A minibinder against a Prevotella merdae acyltransferase

We begin with a 63-residue minibinder, modelled with one of its strands running alongside a strand of the target. That target is an acyltransferase from Prevotella merdae, or possibly one domain of it.

Target sequence: MIGNNSFICQGKESTIIFGDGFMATTSLKLISFKSVEFGKKNIFGWDCVVMDTNFHPLYDVKKKEFRKGYGPIKIGNDNWFAAQCKVMHSVSTPERCIFAFGSIITKSKSFEPYCVHGGNPIRILSHDVMLDYNHYMIDNYSE

Starting design: ESSDGLRSEVKDNQLKITDEDDPDESMIFPINEQYPGAKLEFTFKGKKFEFIKDDDDELKEIK

Computed backbone of the complex, before any changes:
Amino acid sequence: MIGNNSFICQGKESTIIFGDGFMATTSLKLISFKSVEFGKKNIFGWDCVVMDTNFHPLYDVKKKEFRKGYGPIKIGNDNWFAAQCKVMHSVSTPERCIFAFGSIITKSKSFEPYCVHGGNPIRILSHDVMLDYNHYMIDNYSE
Amino acid sequence: ESSDGLRSEVKDNQLKITDEDDPDESMIFPINEQYPGAKLEFTFKGKKFEFIKDDDDELKEIK
């Protein structure tokens, strides 16, 4: 399920794969010029970006060479990306990761199952937690 | 045409997958910009659907 105001853009010869149970609420921006693969039961909150290219290569002034500004994204199973998360090029995640609101997710970090990741730079904020798909919505806001 | 009751349709810049046995369950994908050779794959209720953007600027299902 991909919600309203979402944007999907695919470059020449690119590939996007959605595993079973994929859900994004509203305003997902998904841009692939290489490849983006999602495992099963991934959930994205509002206003998320998934983007496997920076489009514009940067010139490294010390090494006198262009940096590679793109790479495949591969997301494991059962991940939850809260609203306004940004998944940049060359990111790989395992299963059962949680990414807090507004996370910027880059290839230079490794992520761990059953952990909440957040902050800038991104880091582990909490351990030993998961989204329970049998009860993943708060249905009673008392006390 | 499908033995599992799942049907795909591409219309008006949208890809729609419908479960004919449960018509309230459907999946709708916006198709905003795709260049020739772009491939889109998704699994819905255990069935894989594959599409490719052809040279005539049409998104076609690979069966």

All the structures and binding outcomes that follow are computational predictions, not experimental measurements.

The binder's fourth strand, through Lys39, Glu41 and Thr43, makes backbone hydrogen bonds with the target's Ser14, Ile16 and Phe18. The binder loop just before it, from Asn32 to Pro36, follows the target from Phe7 to Glu13. The binder's Phe29, Leu40 and Phe42 gather around the target's Phe18, and a turn at binder Lys45 and Gly46 hydrogen-bonds to the target's Asp20. Each variant is built on the best design so far, which we call the template, and is compared with it.

1. The first variant carries E33N and Q34M, and the modelled interface improves. Both mutations lie in the binder's loop. Asn33 gives up the backbone bond that Glu33 makes to the target's Ile8, but stays on Cys9 and Gln10 and adds contact with Phe7. Met34 rests against the target's Gln10 without the hydrogen bond of Gln34, while the binder's Pro30 leaves target Ile2 and Ser6. Less charge and polarity may suit this partly hydrophobic surface, though we cannot separate the two mutations. Both enter the template.

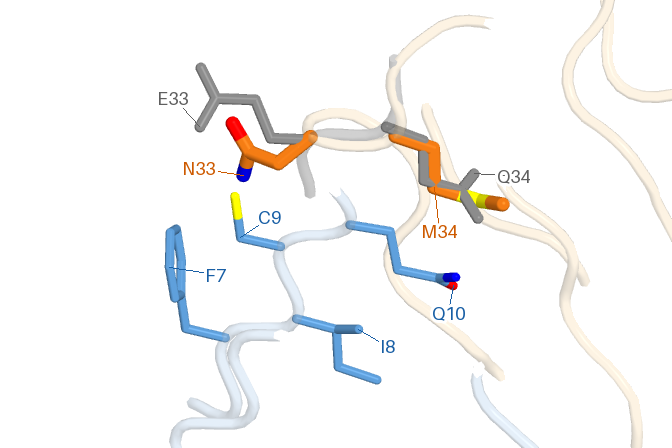
E33N and Q34M beside the target's Phe7, Ile8, Cys9 and Gln10, with old side chains in gray, new ones in orange and target residues in blue. These views use one predicted model apiece and draw its polar contacts as dashes; the text goes by what most predictions agree on, which may be fewer bonds.

2. With Y35L, P36H and A38V, predicted binding is greatly reduced, and the binder finds no reliable placement. In the template, Tyr35 lies over the target's Gly11 and Lys12, Pro36 shares a backbone bond with Glu13, and Ala38 sits against Gln10. Losing the rigid proline or crowding the alanine's site could distort the approach to the fourth strand, but any of the three mutations may be responsible.

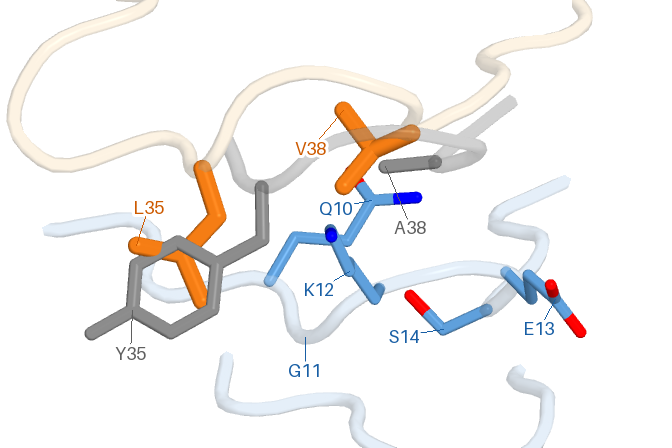
Y35L and A38V, with the target's Gln10 through Ser14.

3. The combination Y35E, K39R and E41L is favored by the calculation. The contacts stay the same, so they do not explain the gain. Glu35 still covers the target's Gly11 and Lys12, while Arg39 and Leu41 keep the strand pairing and touch the target's Thr15 and Ile17, respectively. An acid near a lysine and a leucine beside an isoleucine are both chemically reasonable, but neither is tested alone here. All three mutations are carried forward.

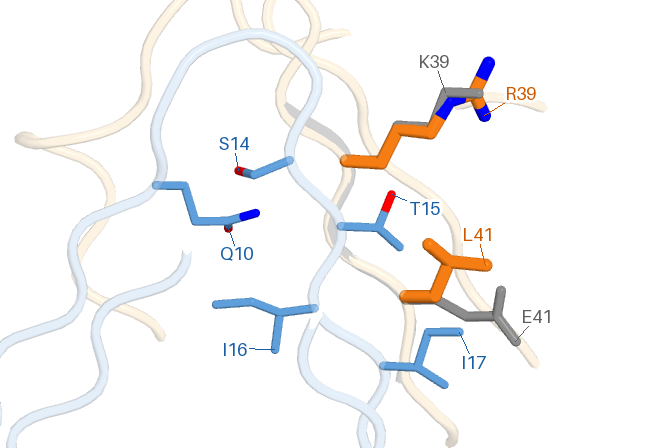
K39R and E41L, with the target's Gln10, Ser14, Thr15, Ile16 and Ile17.

4. Next come F29N, P36A and F42Q, and the modelled interface deteriorates sharply, leaving no trustworthy arrangement of the two chains. The template's Phe29 contacts the target's Ile2 and Phe18, and Phe42 also meets Phe18. Polar amides in both places plausibly strip this hydrophobic patch of its partners. The binder also loses Pro36, whose backbone bonds to the target's Glu13, so the cause remains open.

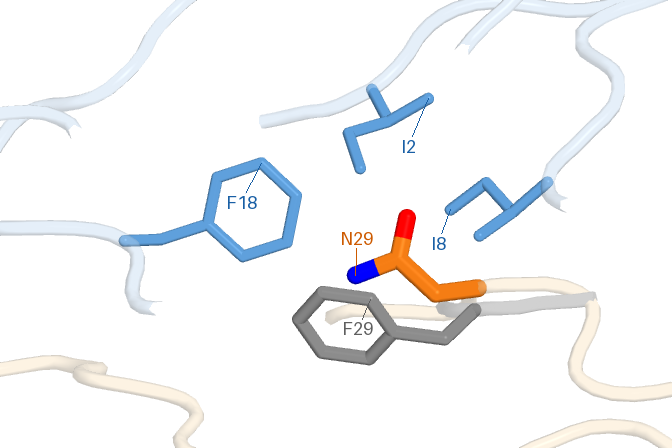
F29N, with the variant laid onto the earlier design's pose, near the target's Ile2, Ile8 and Phe18.

5. F42Y on its own leaves predicted binding essentially unchanged. Tyrosine meets the target's Phe18 as phenylalanine does, so the extra hydroxyl seems to be tolerated. Elsewhere, the binder's Met27 and Pro30 gain contact with the target's Ile2, while Asn33 slips off Phe7 and Cys9. The template keeps Phe42.

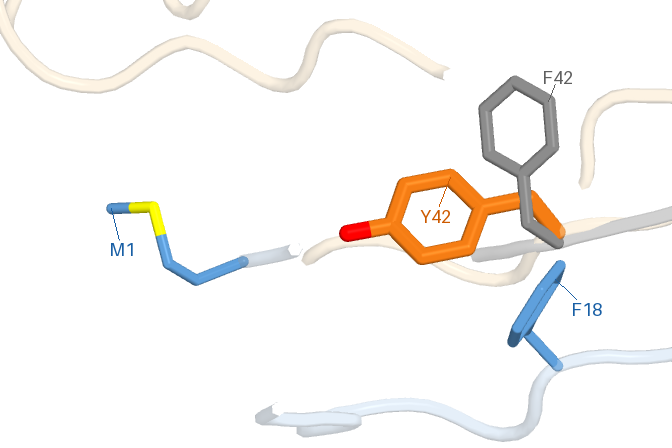
F42Y, with the target's Met1 and Phe18.

6. The variant with P30I, E35N and F44L is strongly disfavored by the calculation. Unlike proline, Ile30 has a backbone NH, and it now forms a backbone bond with the target's Ile8. Asn35 keeps the contacts of Glu35 but carries no charge beside the target's Lys12. Leu44 only grazes the target's Asp20, where Phe44 has no lasting contact. The contacts hardly account for so large a drop; the lost charge or a less stable binder fold might.

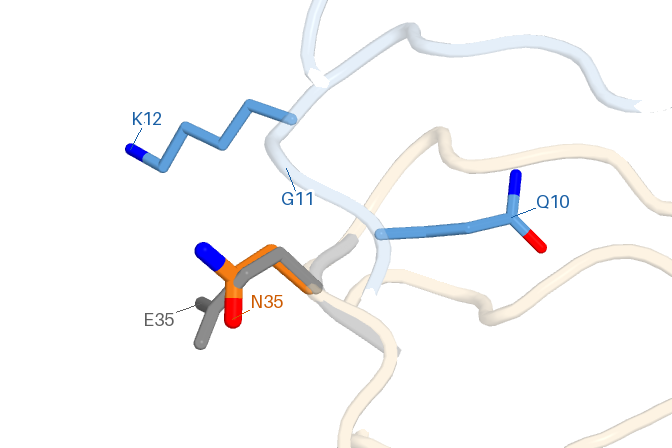
E35N, with the target's Gln10, Gly11 and Lys12.

7. Predicted binding falls steeply with N33S, L40Y and F44H, and the model cannot place the binder with confidence. In the template, Asn33 touches the target's Phe7 and Cys9, and Leu40 nestles against its Ile16 and Phe18. A larger, hydroxyl-bearing ring may fit that hydrophobic site poorly. Serine also offers less surface, and histidine at 44 could affect the binder's own core, so we cannot single out a cause.

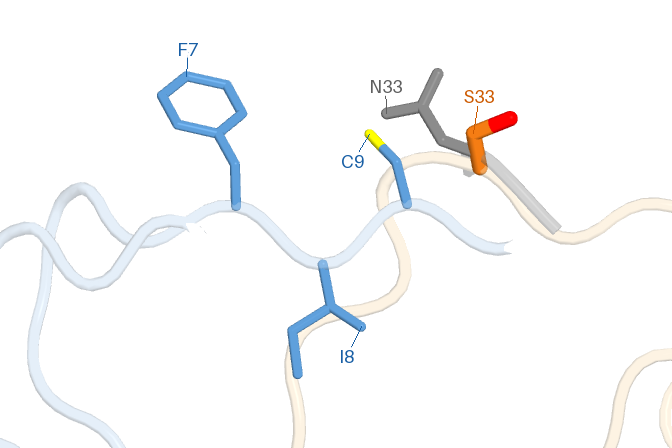
N33S, with the target's Phe7, Ile8 and Cys9.

8. Pairing N33Y with F44W makes no appreciable difference to the modelled interface. Tyr33 keeps the target's Cys9 and Gln10, trades Phe7 for the target's Phe33, and restores the backbone bond to Ile8. Trp44 just brushes the target's Asp20. There appears to be room for a large ring at both positions, but the pair brings no net benefit and is not kept.

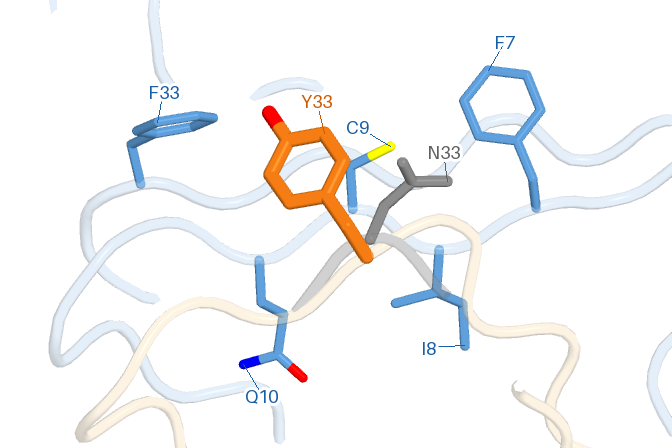
N33Y, with the target's Phe7, Ile8, Cys9, Gln10 and Phe33.

9. Together, I28D, P30L and T43Q reduce predicted binding. Asp28, like Ile28, only skims the start of the target chain. Leu30 makes backbone bonds with the target's Ser6 and Ile8, and Gln43 adds a backbone bond to Phe18 and contact with Gly19. Meanwhile the binder's Asn33 loses the target's Phe7 and Cys9, and Arg39 loses Thr15. The new bonds may come at the expense of the loop's fit, and replacing isoleucine and threonine, both good strand formers, could also cost the binder stability.

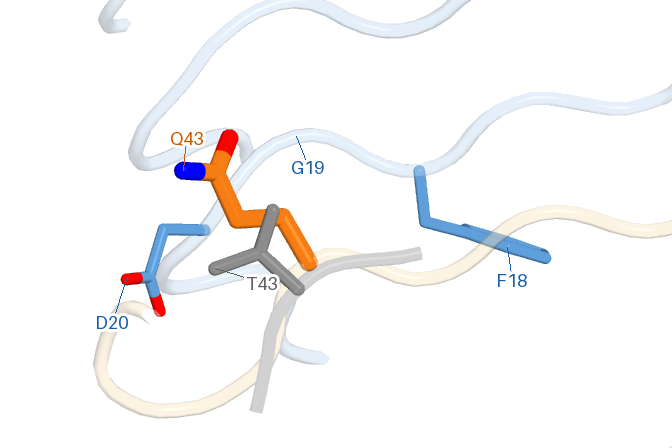
T43Q, with the target's Phe18, Gly19 and Asp20.

10. With the single mutation F42V, the modelled interface improves. Valine still reaches the target's Phe18, and the new contacts appear elsewhere: the binder's Glu35 hydrogen-bonds to the backbone of target Lys12, Thr43 meets Gly19, and the backbone of Lys45 bonds to Asp20. A compact, β-branched side chain may let the paired strands settle together better than either aromatic ring does. Val42 joins the template.

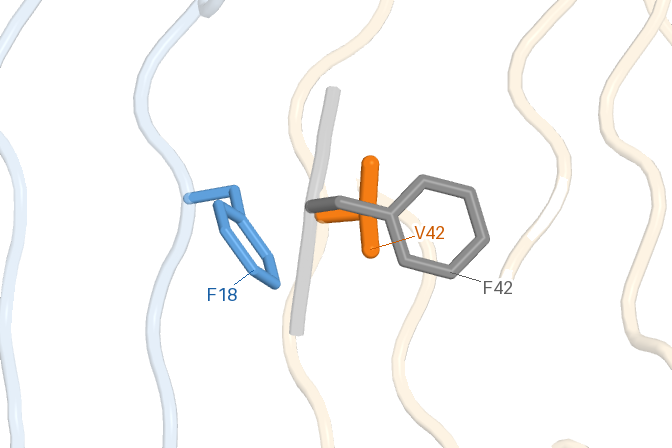
F42V beside the target's Phe18.

11. L41E restores the original glutamate, and predicted binding is about the same. Glu41 keeps the backbone bonds to the target's Ile16 and Phe18 and lies against Ile17, just as leucine does. This position seems to work mainly through its backbone, which makes the leucine a less likely source of the gain in variant 3. The template retains Leu41.

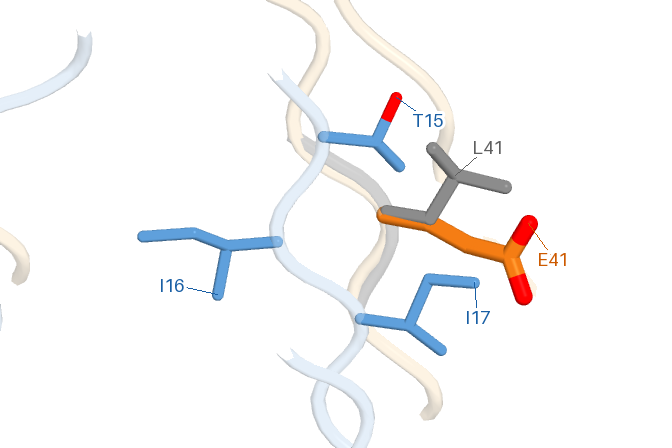
L41E, with the target's Thr15, Ile16 and Ile17.

12. The calculation neither favors nor disfavors S26Y, M27Q and L41E together. Tyr26 reaches the target's Met1, with which Ser26 has no regular contact. Gln27 leaves Met1 and hydrogen-bonds to the backbone of the target's Phe22, and Glu41 preserves the strand pairing. The binder's Pro36 loses its bond to target Glu13, and Val42 its contact with Phe18, so gains and losses may cancel. None of the three is adopted.

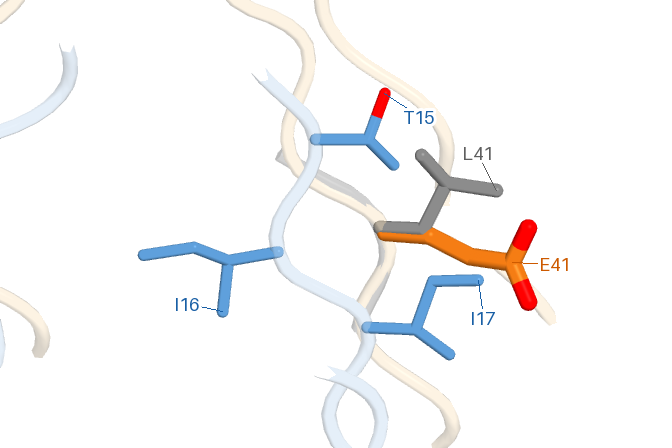
L41E in this variant, next to the target's Thr15, Ile16 and Ile17.

13. With P30L, E35Y and R39N, the modelled interface deteriorates. Leu30 again makes a backbone bond with the target's Ile8, and Asn39 keeps the strand pairing while adding a hydrogen bond to Thr15. Tyr35, however, lacks both the charge of Glu35 and its bond to the backbone of target Lys12. The binder's Leu40 also comes away from the target's Ile16. Those losses may outweigh the new bonds, although no mutation is isolated.

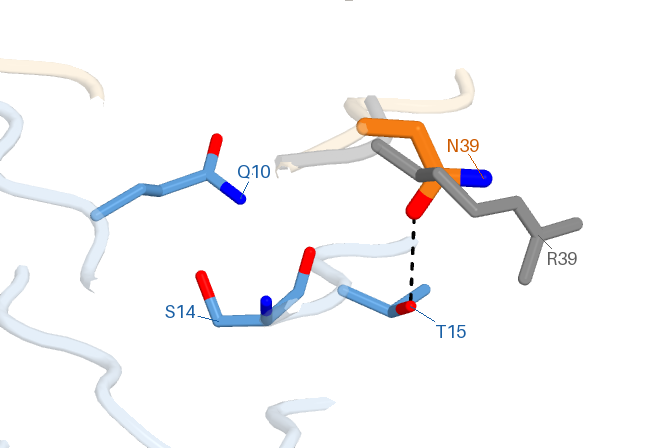
R39N, with the target's Gln10, Ser14 and Thr15.

14. For N13G, M27Q and D54T, predicted binding holds level. The binder's positions 13 and 54 have no persistent contact with the target before or after. Gln27 again exchanges the target's Met1 for a bond to the Phe22 backbone, and the binder's Val42 again parts from Phe18. The exchange looks roughly even, and the template stands.

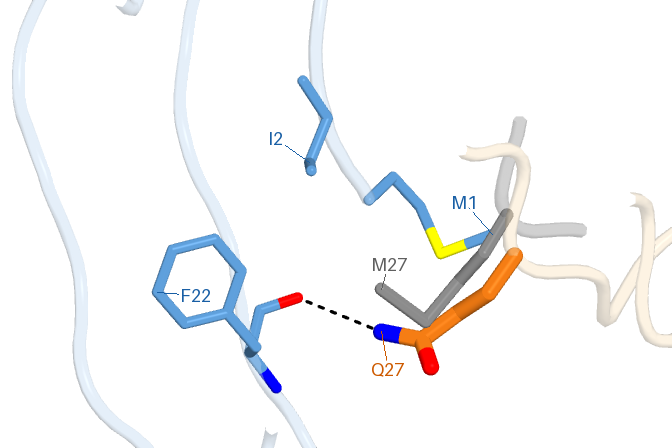
M27Q, with the target's Met1, Ile2 and Phe22.

15. I28V, R39A and L40F are disfavored by the calculation as a set. Val28, like Ile28, is at the fringe of the target's Ile2. Ala39 preserves the backbone bonds but no longer reaches the target's Thr15. Phe40 keeps the target's Ile16 and Phe18 and extends to Ile8. The larger ring may crowd a site that suits leucine, or alanine may weaken the strand; this variant cannot distinguish the two.

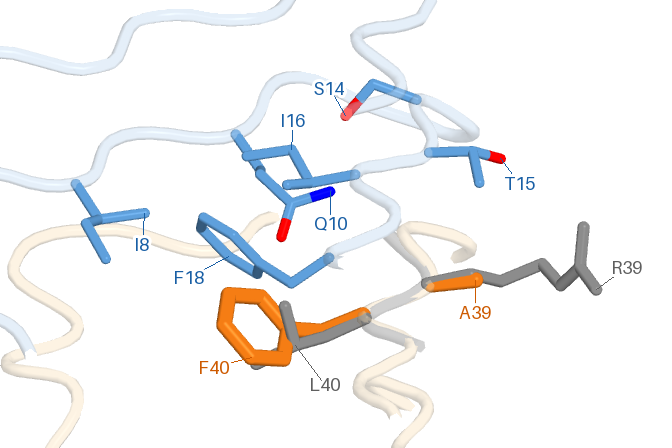
R39A and L40F, with the target's Ile8, Gln10, Ser14, Thr15, Ile16 and Phe18.

16. After M27Q and I28T, the modelled interface is no better and no worse. Gln27 swaps the target's Met1 for the Phe22 backbone, with the same loss of contact at binder Val42. Thr28 retains the branched shape of isoleucine and its marginal contact with the target's Ile2, which may be why it is tolerated. Neither mutation is kept.

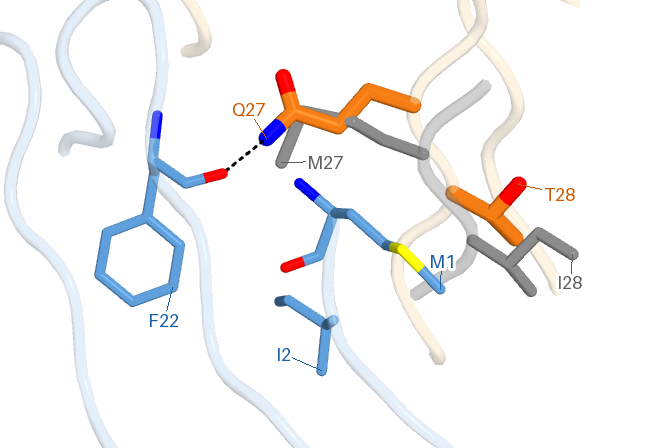
M27Q and I28T, with the target's Met1, Ile2 and Phe22.

17. Combining M27Q with L41E leaves predicted binding much as it is. Gln27 moves from the target's Met1 to the Phe22 backbone, Glu41 keeps the contacts of leucine with Ile16, Ile17 and Phe18, and the binder's Val42 loses Phe18. Since L41E alone is neutral, this suggests that M27Q is close to neutral too. The template is unaltered.

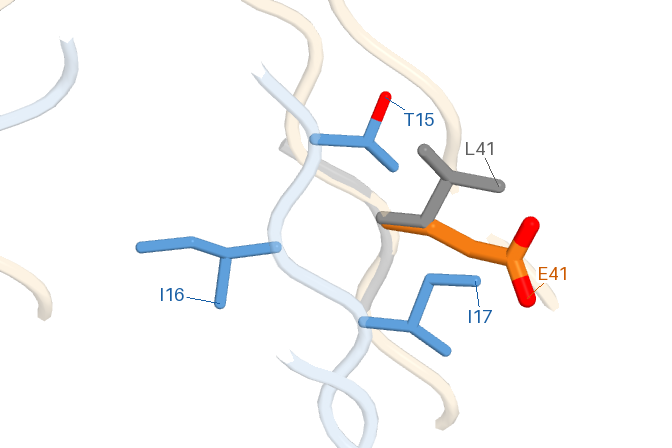
L41E in this variant, alongside the target's Thr15, Ile16 and Ile17.

18. K53R, a single mutation in the binder's fifth strand, reduces predicted binding. Neither lysine nor arginine makes sustained contact with the target. The binder's Pro30 shifts from target Ile8 toward Ile2 and Ser6, and Asn33 loses Phe7 and Cys9. Similar shifts carry no penalty in variant 5, so the contacts leave this result unexplained. Lys53 stays.

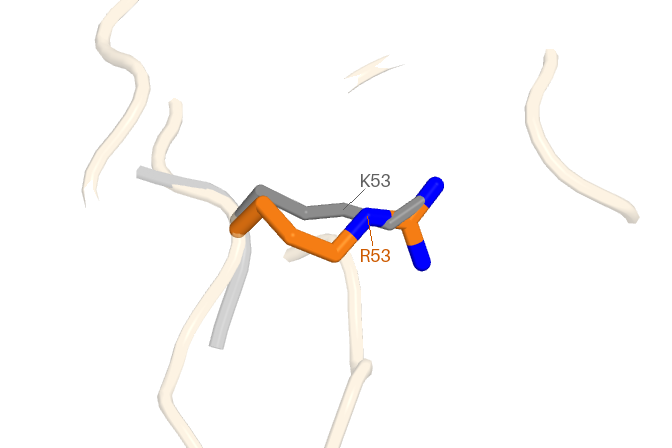
K53R, with no target residue close enough to be drawn.

The best design overall is variant 10, carrying E33N, Q34M, Y35E, K39R, E41L and F42V. Its predicted binding is greatly improved over the start, and its interface is modelled with confidence.

Final design: ESSDGLRSEVKDNQLKITDEDDPDESMIFPINNMEPGARLLVTFKGKKFEFIKDDDDELKEIK

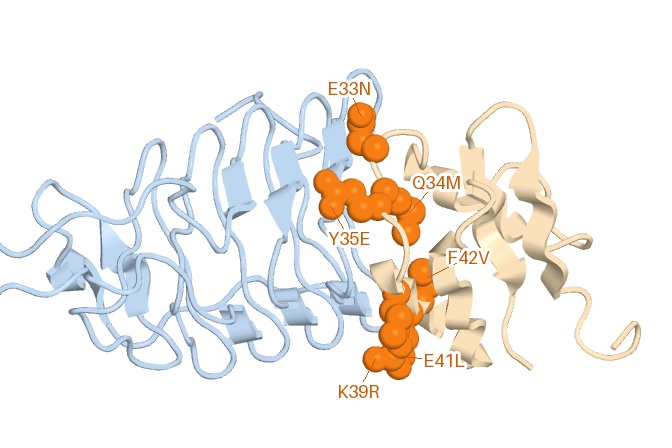
The whole final complex, with the target in pale blue, the binder in pale orange and the side chains that differ from the start as orange spheres.

So what does this target want? The predictions favor a binder that pairs its backbone, at positions 39, 41 and 43, with the target's Ser14, Ile16 and Phe18, and follows with a turn against Asp20. Around the target's Phe18 they favor hydrophobic side chains of the right size: Phe29, Leu40 and a compact valine at 42, the only improvement traced to a single mutation. Along the target's Phe7 to Glu13, the favored loop has Asn33, Met34, an acidic Glu35 beside Lys12, and Pro36, followed by a small Ala38 and a long Arg39, though the evidence for these comes from combined mutations. Position 41 accepts leucine or glutamate, and position 27 methionine or glutamine.

The predictions argue against replacing Pro30 or Pro36, putting polar amides at 29 and 42, enlarging Leu40 to a ring or shortening Arg39, although each was tested only alongside other mutations. They also disfavor arginine at 53, away from the interface. Above all, they favor keeping the loop and strand well seated, since extra contacts alone do not reliably improve the modelled interface.